A protein surface that sets a cluster of carboxylates beside exposed aliphatic side chains poses a double problem. The acids are costly to strip of water unless a partner supplies hydrogen bonds or positive charge, while the greasy patch needs close nonpolar contact. A nanobody faced such a site on an NADPH-dependent FMN reductase-like domain-containing protein. All structures and outcomes here came from computational prediction, and real binding may differ.

Target sequence: MKVIGIIGSPRKDGNTTYLMKRVLEVLDNNFETEMIFLKELDINPCEGCHSCVNKGNCIIEDDMQLIFEKLKKSSVILLSSPVYMGGTTSRLRIFMERTWHLRKGQLKNKIASYIVVGRRDLGVAVNEIEEYFSRIKALKLSGIIGYGFEKNDINKDHESLNNVARLSNQILNLYKTKNL

Starting nanobody: QVQLVESGGGLVQAGGSLRLSCAASGRTSSIARMGWFRQAPGKEREFVAAIRRNSGSTYYADSVKGRFTISRDNAKNTVYLQMNSLKPEDTAVYYCAAMEKLTDDYDNLGLYDYWGQGTQVTVSS

Numbering runs sequentially along each chain, rather than by an antibody scheme. In the starting model, the binder's CDR2 (Arg52, Asn54, Ser55 and Ser57) faced the target's acidic loops, around Asp42, Glu61 and Asp62. In CDR3, Leu102 lay against target Leu41, Asp63, Leu66 and Lys70, while Thr103 and Asp104 met target Glu40. Each variant carried mutations made to the best design so far, called the template.

## Variant 1: CDR2 and CDR3

R52Q+N54G+K101R came out far behind the starting design in the prediction. Binder Arg52 had formed salt bridges with target Asp42 and Asp63, Asn54 had hydrogen-bonded to Glu61, and Lys101 had no consistent partner. The variant could not be placed reliably. Removing a cation from among acids was a plausible cause, though it was not tested alone.

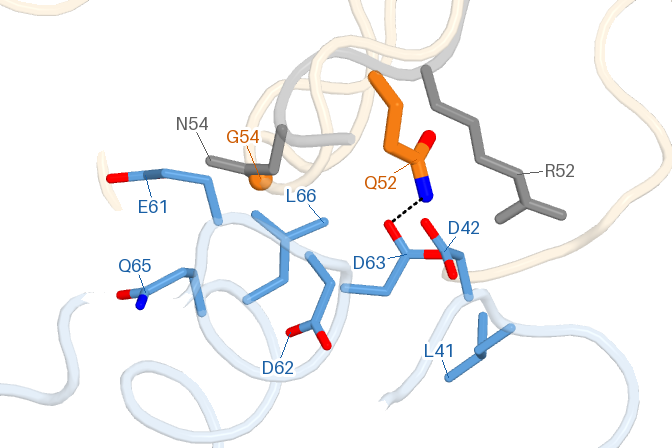
R52Q and N54G near target Asp42, Glu61 and Asp63, with old side chains in gray, new ones in orange and target residues in blue. In every panel, a dashed line is a polar contact in that particular model; some don't hold up in repeat predictions, and the text doesn't count them.

## Variant 2: threonine at 54

N54T was predicted to weaken binding greatly. The binder's threonine gave up the hydrogen bond to target Glu61 and bonded instead to Asp63 and the backbone of Asp62. A short, branched side chain may have fitted poorly here, but the contacts did not explain so large a loss.

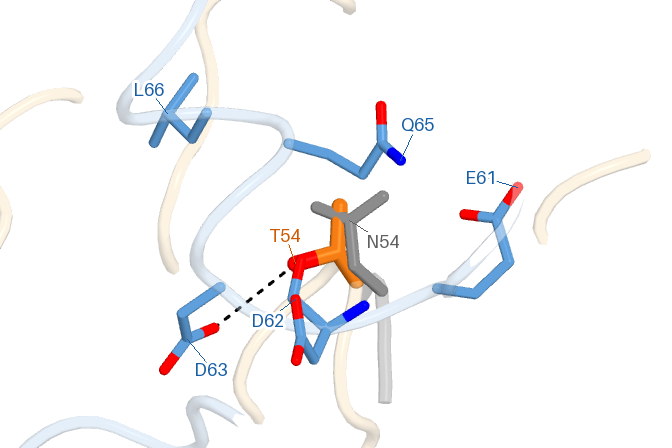
N54T beside target Glu61, Asp62 and Asp63.

## Variant 3: arginine at 54

With N54R, the modelled interface improved. Arginine replaced the hydrogen bond to target Glu61 with a salt bridge, stayed against Asp62, and reached Gln65 and Leu66 on the adjoining helix. Either its charge or its greater reach could have helped. This variant became the template.

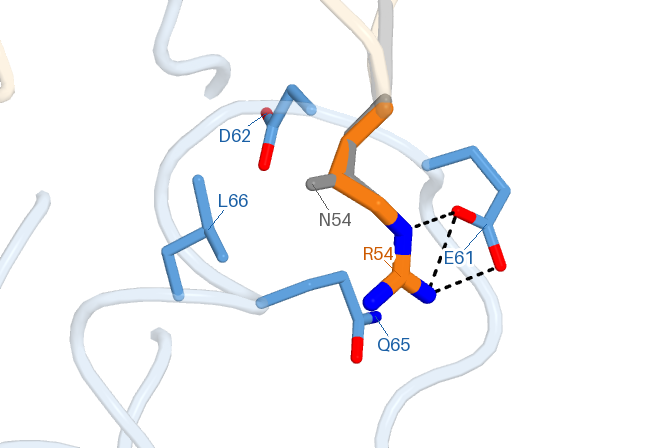
N54R with target Glu61, Asp62, Gln65 and Leu66.

## Variant 4: positions 32 and 102

A32F+L102M was predicted to strengthen binding. In CDR1, alanine had only grazed target Leu66, whereas phenylalanine covered Leu41, Asp63 and Leu66. In CDR3, the flexible methionine kept leucine's contacts and added Ile67. Binder Arg54 drew away from Asp62 and Leu66, but fuller burial of the hydrophobic patch apparently outweighed that. Both mutations entered the template, their separate contributions unknown.

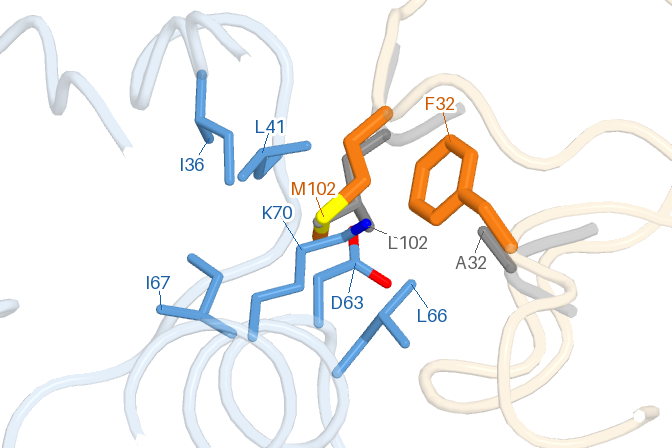
A32F and L102M against target Leu41, Asp63, Leu66 and Ile67.

## Variant 5: neighbors in CDR3

The predicted effect of M102V+T103K was strongly negative, and no trustworthy binding arrangement emerged. Valine may have been too short to fill methionine's place among target Leu41, Leu66 and Ile67. The bulky lysine, replacing a threonine that by now only brushed Glu40, could also have been responsible.

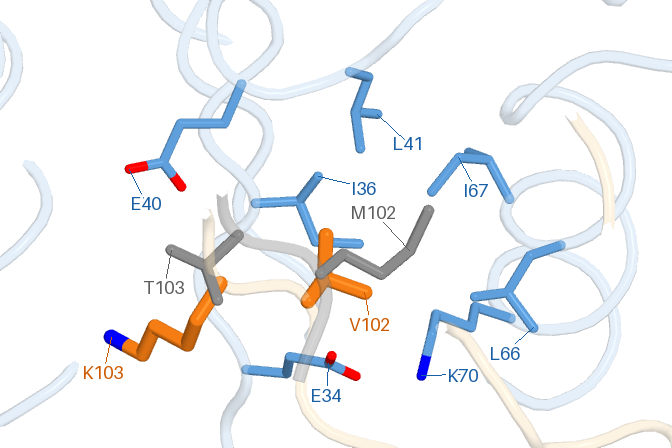
M102V and T103K near target Glu40, Leu41, Leu66 and Ile67.

## Variant 6: glycine at 55

S55G was predicted to be highly deleterious. The binder's serine had hydrogen-bonded to target Asp42 and rested against Asp62; glycine hardly met Asp42 at all. Binder Arg52 and Ser57 also lost their bonds to Asp42, and Phe32 left Asp63. New CDR3 contacts with target Glu34 and Lys70 suggested that the nanobody had shifted. This single mutation implied that the small serine helped organize the whole network around Asp42.

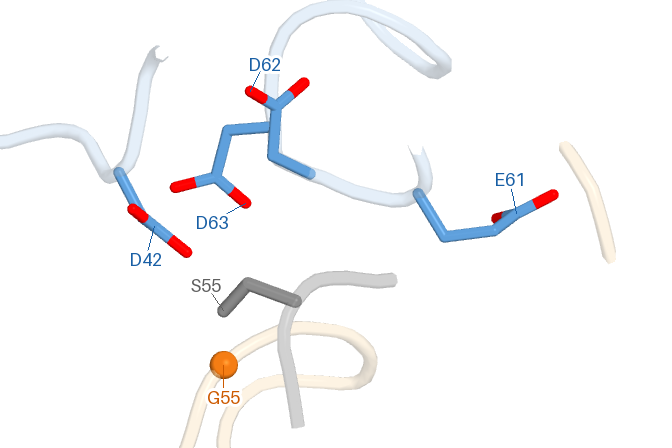
S55G beside target Asp42 and Asp62.

## Variant 7: a stretch of CDR3

Under M102L+T103N+D104H, the modelled interface deteriorated sharply. Leucine kept much of the hydrophobic contact but moved toward target Glu34 and Ile36, and Asn103 found no stable partner. Histidine stayed against Glu40 without aspartate's like-charge repulsion. Over in CDR2, however, Arg52 and Ser55 lost their bonds to target Asp42, probably a greater cost than any local relief.

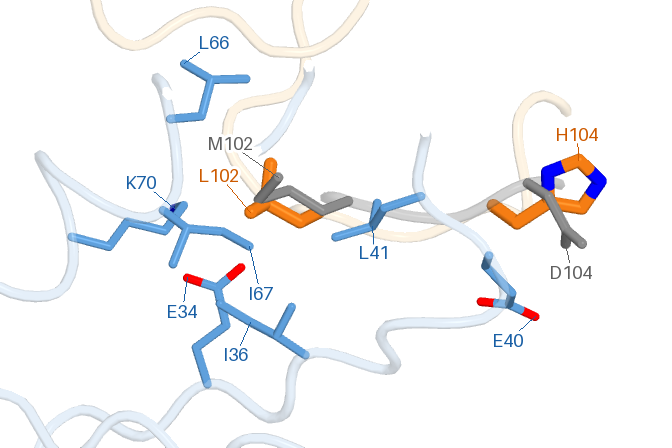
M102L and D104H with target Glu34, Ile36, Glu40 and Leu41.

## Variant 8: positions 30, 55 and 104

S30L+S55N+D104N fell far behind in the prediction. Some changes looked attractive: Leu30 reached target Leu66, Glu69 and Lys73, and Asn104 made a backbone hydrogen bond with Glu40. Yet Asn55 failed to reproduce serine's bond to Asp42, and binder Arg52 and Ser57 lost theirs too. The resemblance to S55G pointed toward position 55, without isolating it.

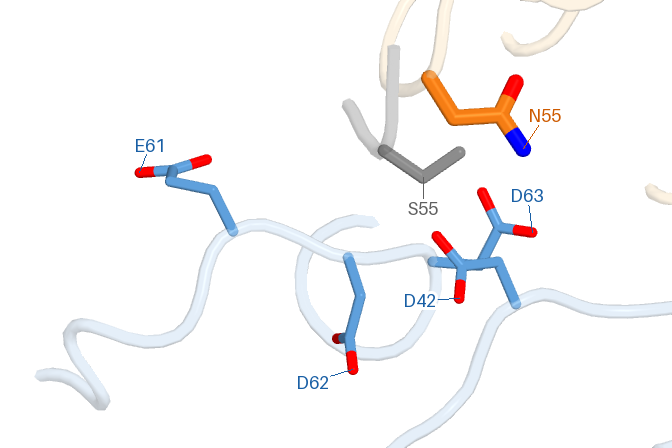
S55N near target Asp42 and Asp62.

## Variant 9: positions 30, 52 and 102

For S30T+R52P+M102L, the predicted effect was severely negative, with the binder's position left uncertain. Proline could supply neither Arg52's salt bridges to target Asp42 and Asp63 nor its hydrogen bond to the Glu40 backbone, and might also have distorted CDR2. Since leucine at 102 had been accommodated in the starting design, proline was the likelier cause.

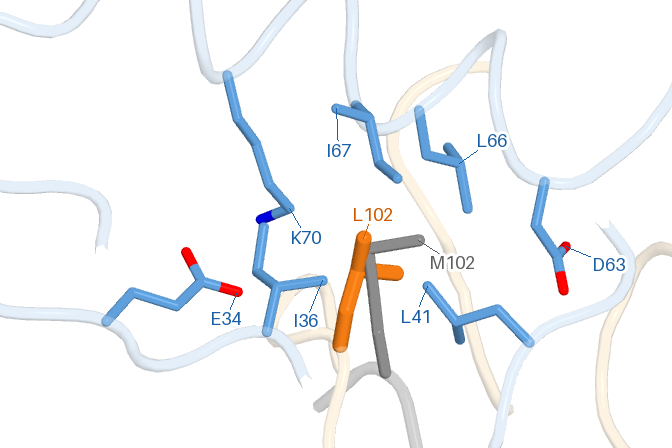
M102L among target Leu41, Leu66, Ile67 and Lys70.

## Variant 10: tyrosines

F32Y+D104Y was predicted to weaken binding substantially, and the model settled on no dependable complex. Binder Phe32 had lain against target Leu41, Asp63 and Leu66, where an added hydroxyl might have been crowded or buried unpaired. A large ring beside Glu40, in place of Asp104, was another possible cause.

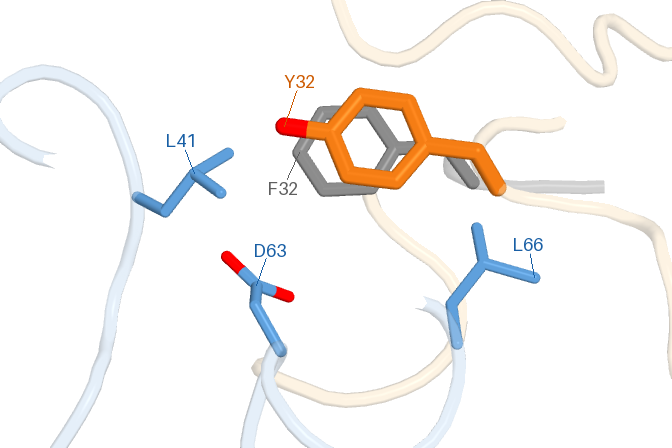
F32Y next to target Leu41, Asp63 and Leu66.

## Variant 11: positions 57 and 104

S57L+D104N made the modelled interface much worse. Leucine touched target Asp42 but could not hydrogen-bond to it as serine had, and binder Arg52 and Ser55 lost their bonds to that acid as well. Asn104 again made a backbone hydrogen bond with Glu40. Placing a hydrocarbon against a carboxylate was probably costly, although the asparagine could have shared the blame.

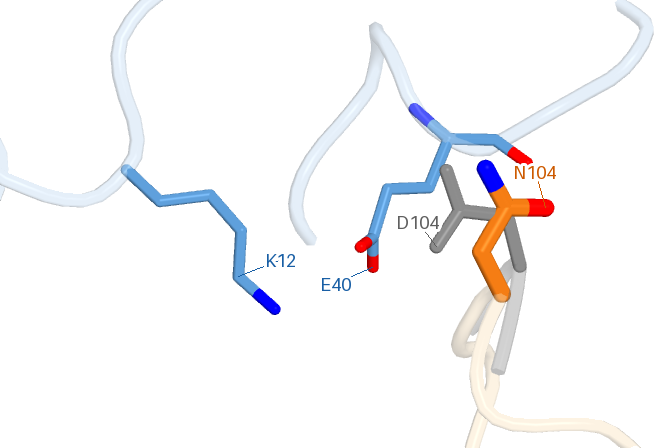
D104N with target Lys12 and Glu40.

## Variant 12: within CDR1

S30T+F32K came out well behind in the prediction, by a large margin, and yielded no reliable placement. Binder Ser30 had only skimmed target Leu66, so suspicion fell mainly on position 32. Lysine might seem a match for nearby Asp63, but it lacks the broad nonpolar face that phenylalanine had offered Leu41 and Leu66.

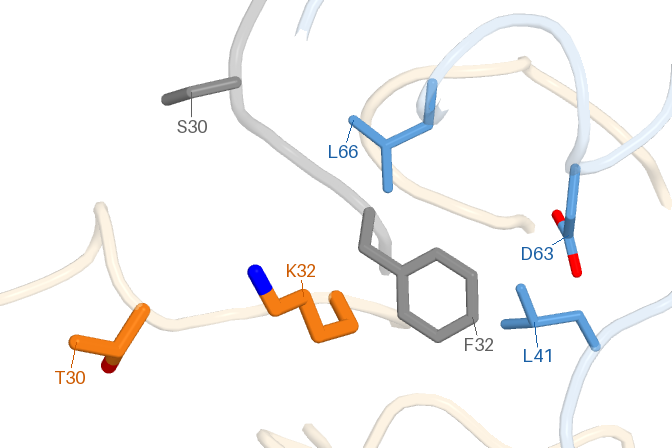
S30T and F32K near target Leu41, Asp63 and Leu66.

## Variant 13: CDR1 and CDR2

S30P+R54I+S57R was predicted to be roughly neutral. Pro30 remained marginal to the interface. Ile54 gave up the salt bridge to target Glu61 while lying against Glu61, Asp62 and Gln65, and Arg57 turned serine's hydrogen bond to Asp42 into a salt bridge. Gains and losses may have cancelled, and the template was kept.

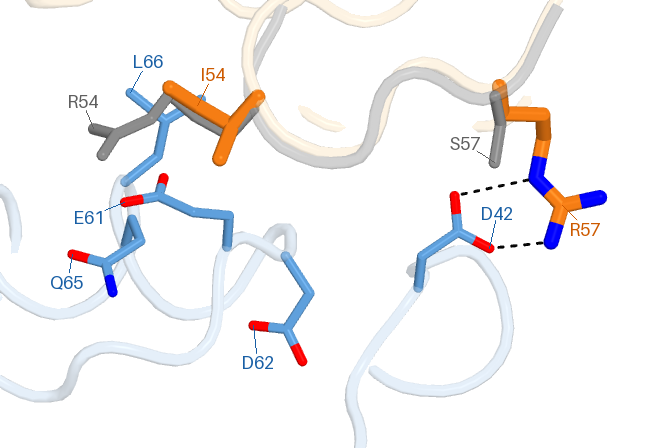
R54I and S57R with target Asp42, Glu61, Asp62 and Gln65.

## Variant 14: replacing arginines

R27Q+R54L left predicted binding essentially unchanged. Neither residue at binder position 27 engaged the target consistently. Leu54 lost the Glu61 salt bridge but touched both Gln65 and Leu66, suggesting that contact with the target helix could substitute for charge. Neither mutation was carried forward.

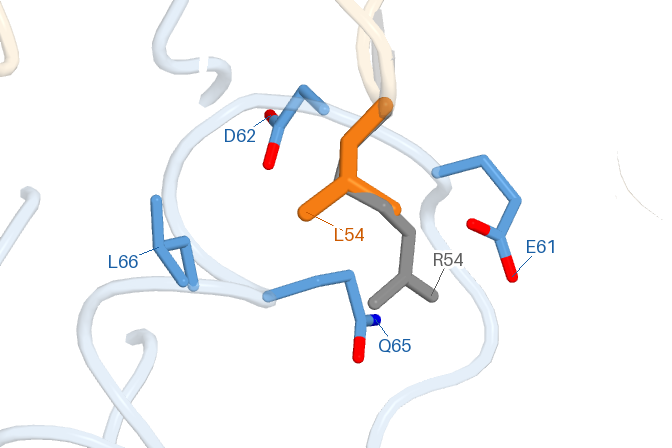
R54L beside target Glu61, Gln65 and Leu66.

## Variant 15: positions 33, 54 and 57

R33M+R54Y+S57R came out ahead in the prediction. Binder position 33 had no lasting target contact before or after. Tyr54 exchanged the Glu61 salt bridge for a broad contact across target Asp62, Gln65 and Leu66, while Arg57 formed a salt bridge with Asp42. The pairing plausibly suited the site, with a ring on the helix and a cation at the acid, but no mutation could be credited alone. All three joined the template.

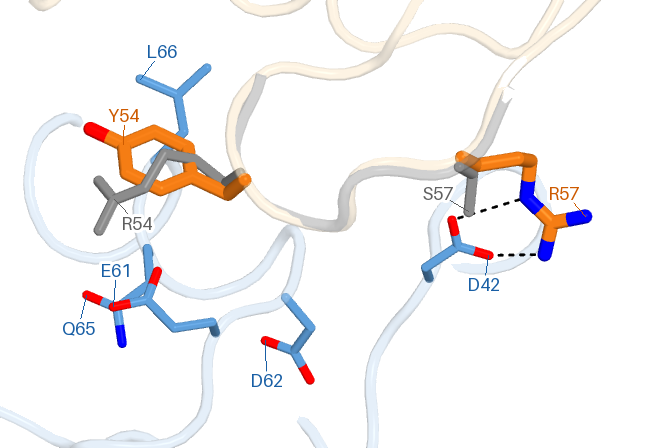
R54Y and S57R against target Asp42, Asp62, Gln65 and Leu66.

## Variant 16: glutamate at 104

D104E was neutral in the prediction. The longer acid still lay against target Glu40, with like charges close together. Binder Thr103 lost the hydrogen bond it made to Glu40 in this template, at no evident cost. Asp104 was retained.

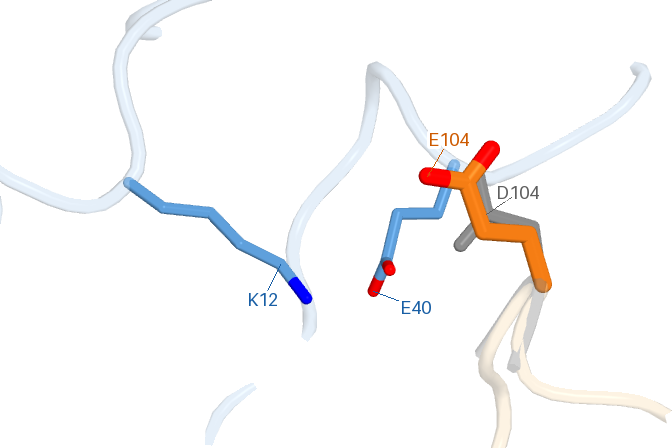
D104E near target Lys12 and Glu40.

## Variant 17: lysine at 54

Y54K was predicted to be deleterious. Of tyrosine's contacts with target Asp62, Gln65 and Leu66, lysine kept only Gln65, and it formed no salt bridge with Glu61. Positive charge near acids was evidently not enough, and the ring's wider coverage seemed more valuable.

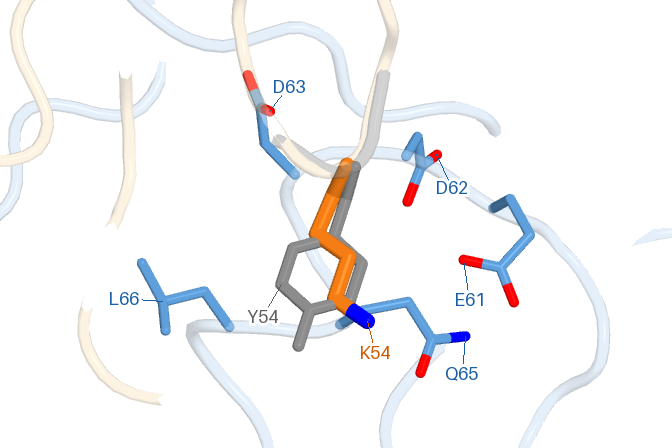
Y54K with target Glu61, Asp62, Gln65 and Leu66.

## Variant 18: positions 57, 102 and 104

With R57N+M102L+D104N, the modelled interface deteriorated greatly. Asn57 scarcely reached target Asp42, where arginine had made a salt bridge, and binder Arg52 and Ser55 again lost their bonds to it. Leu102 gained target Ile36 but left Asp63 and Ile67, and Asn104 nearly parted from Glu40. The failure around Asp42 was the likeliest explanation, whichever mutation triggered it.

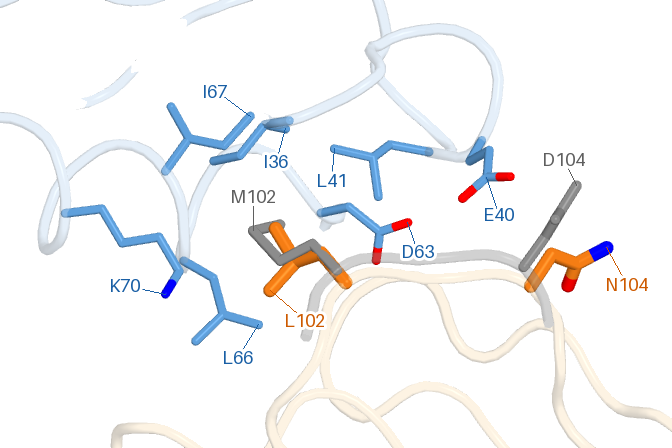
M102L and D104N near target Ile36, Glu40, Leu41 and Ile67.

## What the target asked of a binder

The best design was variant 15, which carried A32F+R33M+N54Y+S57R+L102M relative to the start. It came out far ahead of that start in the prediction, with a confidently modelled interface.

Final nanobody: QVQLVESGGGLVQAGGSLRLSCAASGRTSSIFMMGWFRQAPGKEREFVAAIRRYSGRTYYADSVKGRFTISRDNAKNTVYLQMNSLKPEDTAVYYCAAMEKMTDDYDNLGLYDYWGQGTQVTVSS

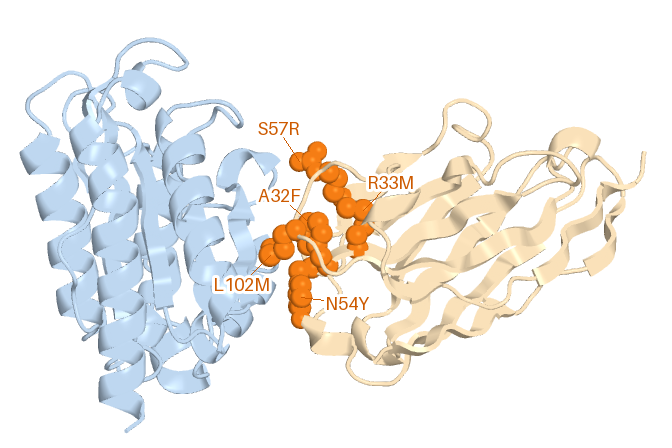
The final complex, with the target in pale blue, the binder in pale orange and side chains that differ from the start as orange spheres.

The predictions favored a polar network centered on target Asp42: binder Arg52, which also paired with Asp63, a small hydrogen-bonding serine at 55, and arginine or serine at 57. Every variant that lost the Arg52 salt bridge to Asp42 fell far behind, even when it gained contacts elsewhere.

On the hydrophobic patch of target Leu41, Leu66 and Ile67, the predictions favored phenylalanine at binder position 32 together with methionine at 102. At 54 they preferred a side chain that spread along Gln65 and Leu66, with tyrosine in the best design and no need for charge.

The choices to avoid on this evidence were glycine at 55, threonine or lysine at 54 and, less certainly, replacing Arg52 or adding polarity at 32. An acid at binder position 104 was tolerated despite target Glu40. Every variant that removed it fared much worse in the prediction, though always with other mutations present, so relieving that apparent repulsion was never shown to help.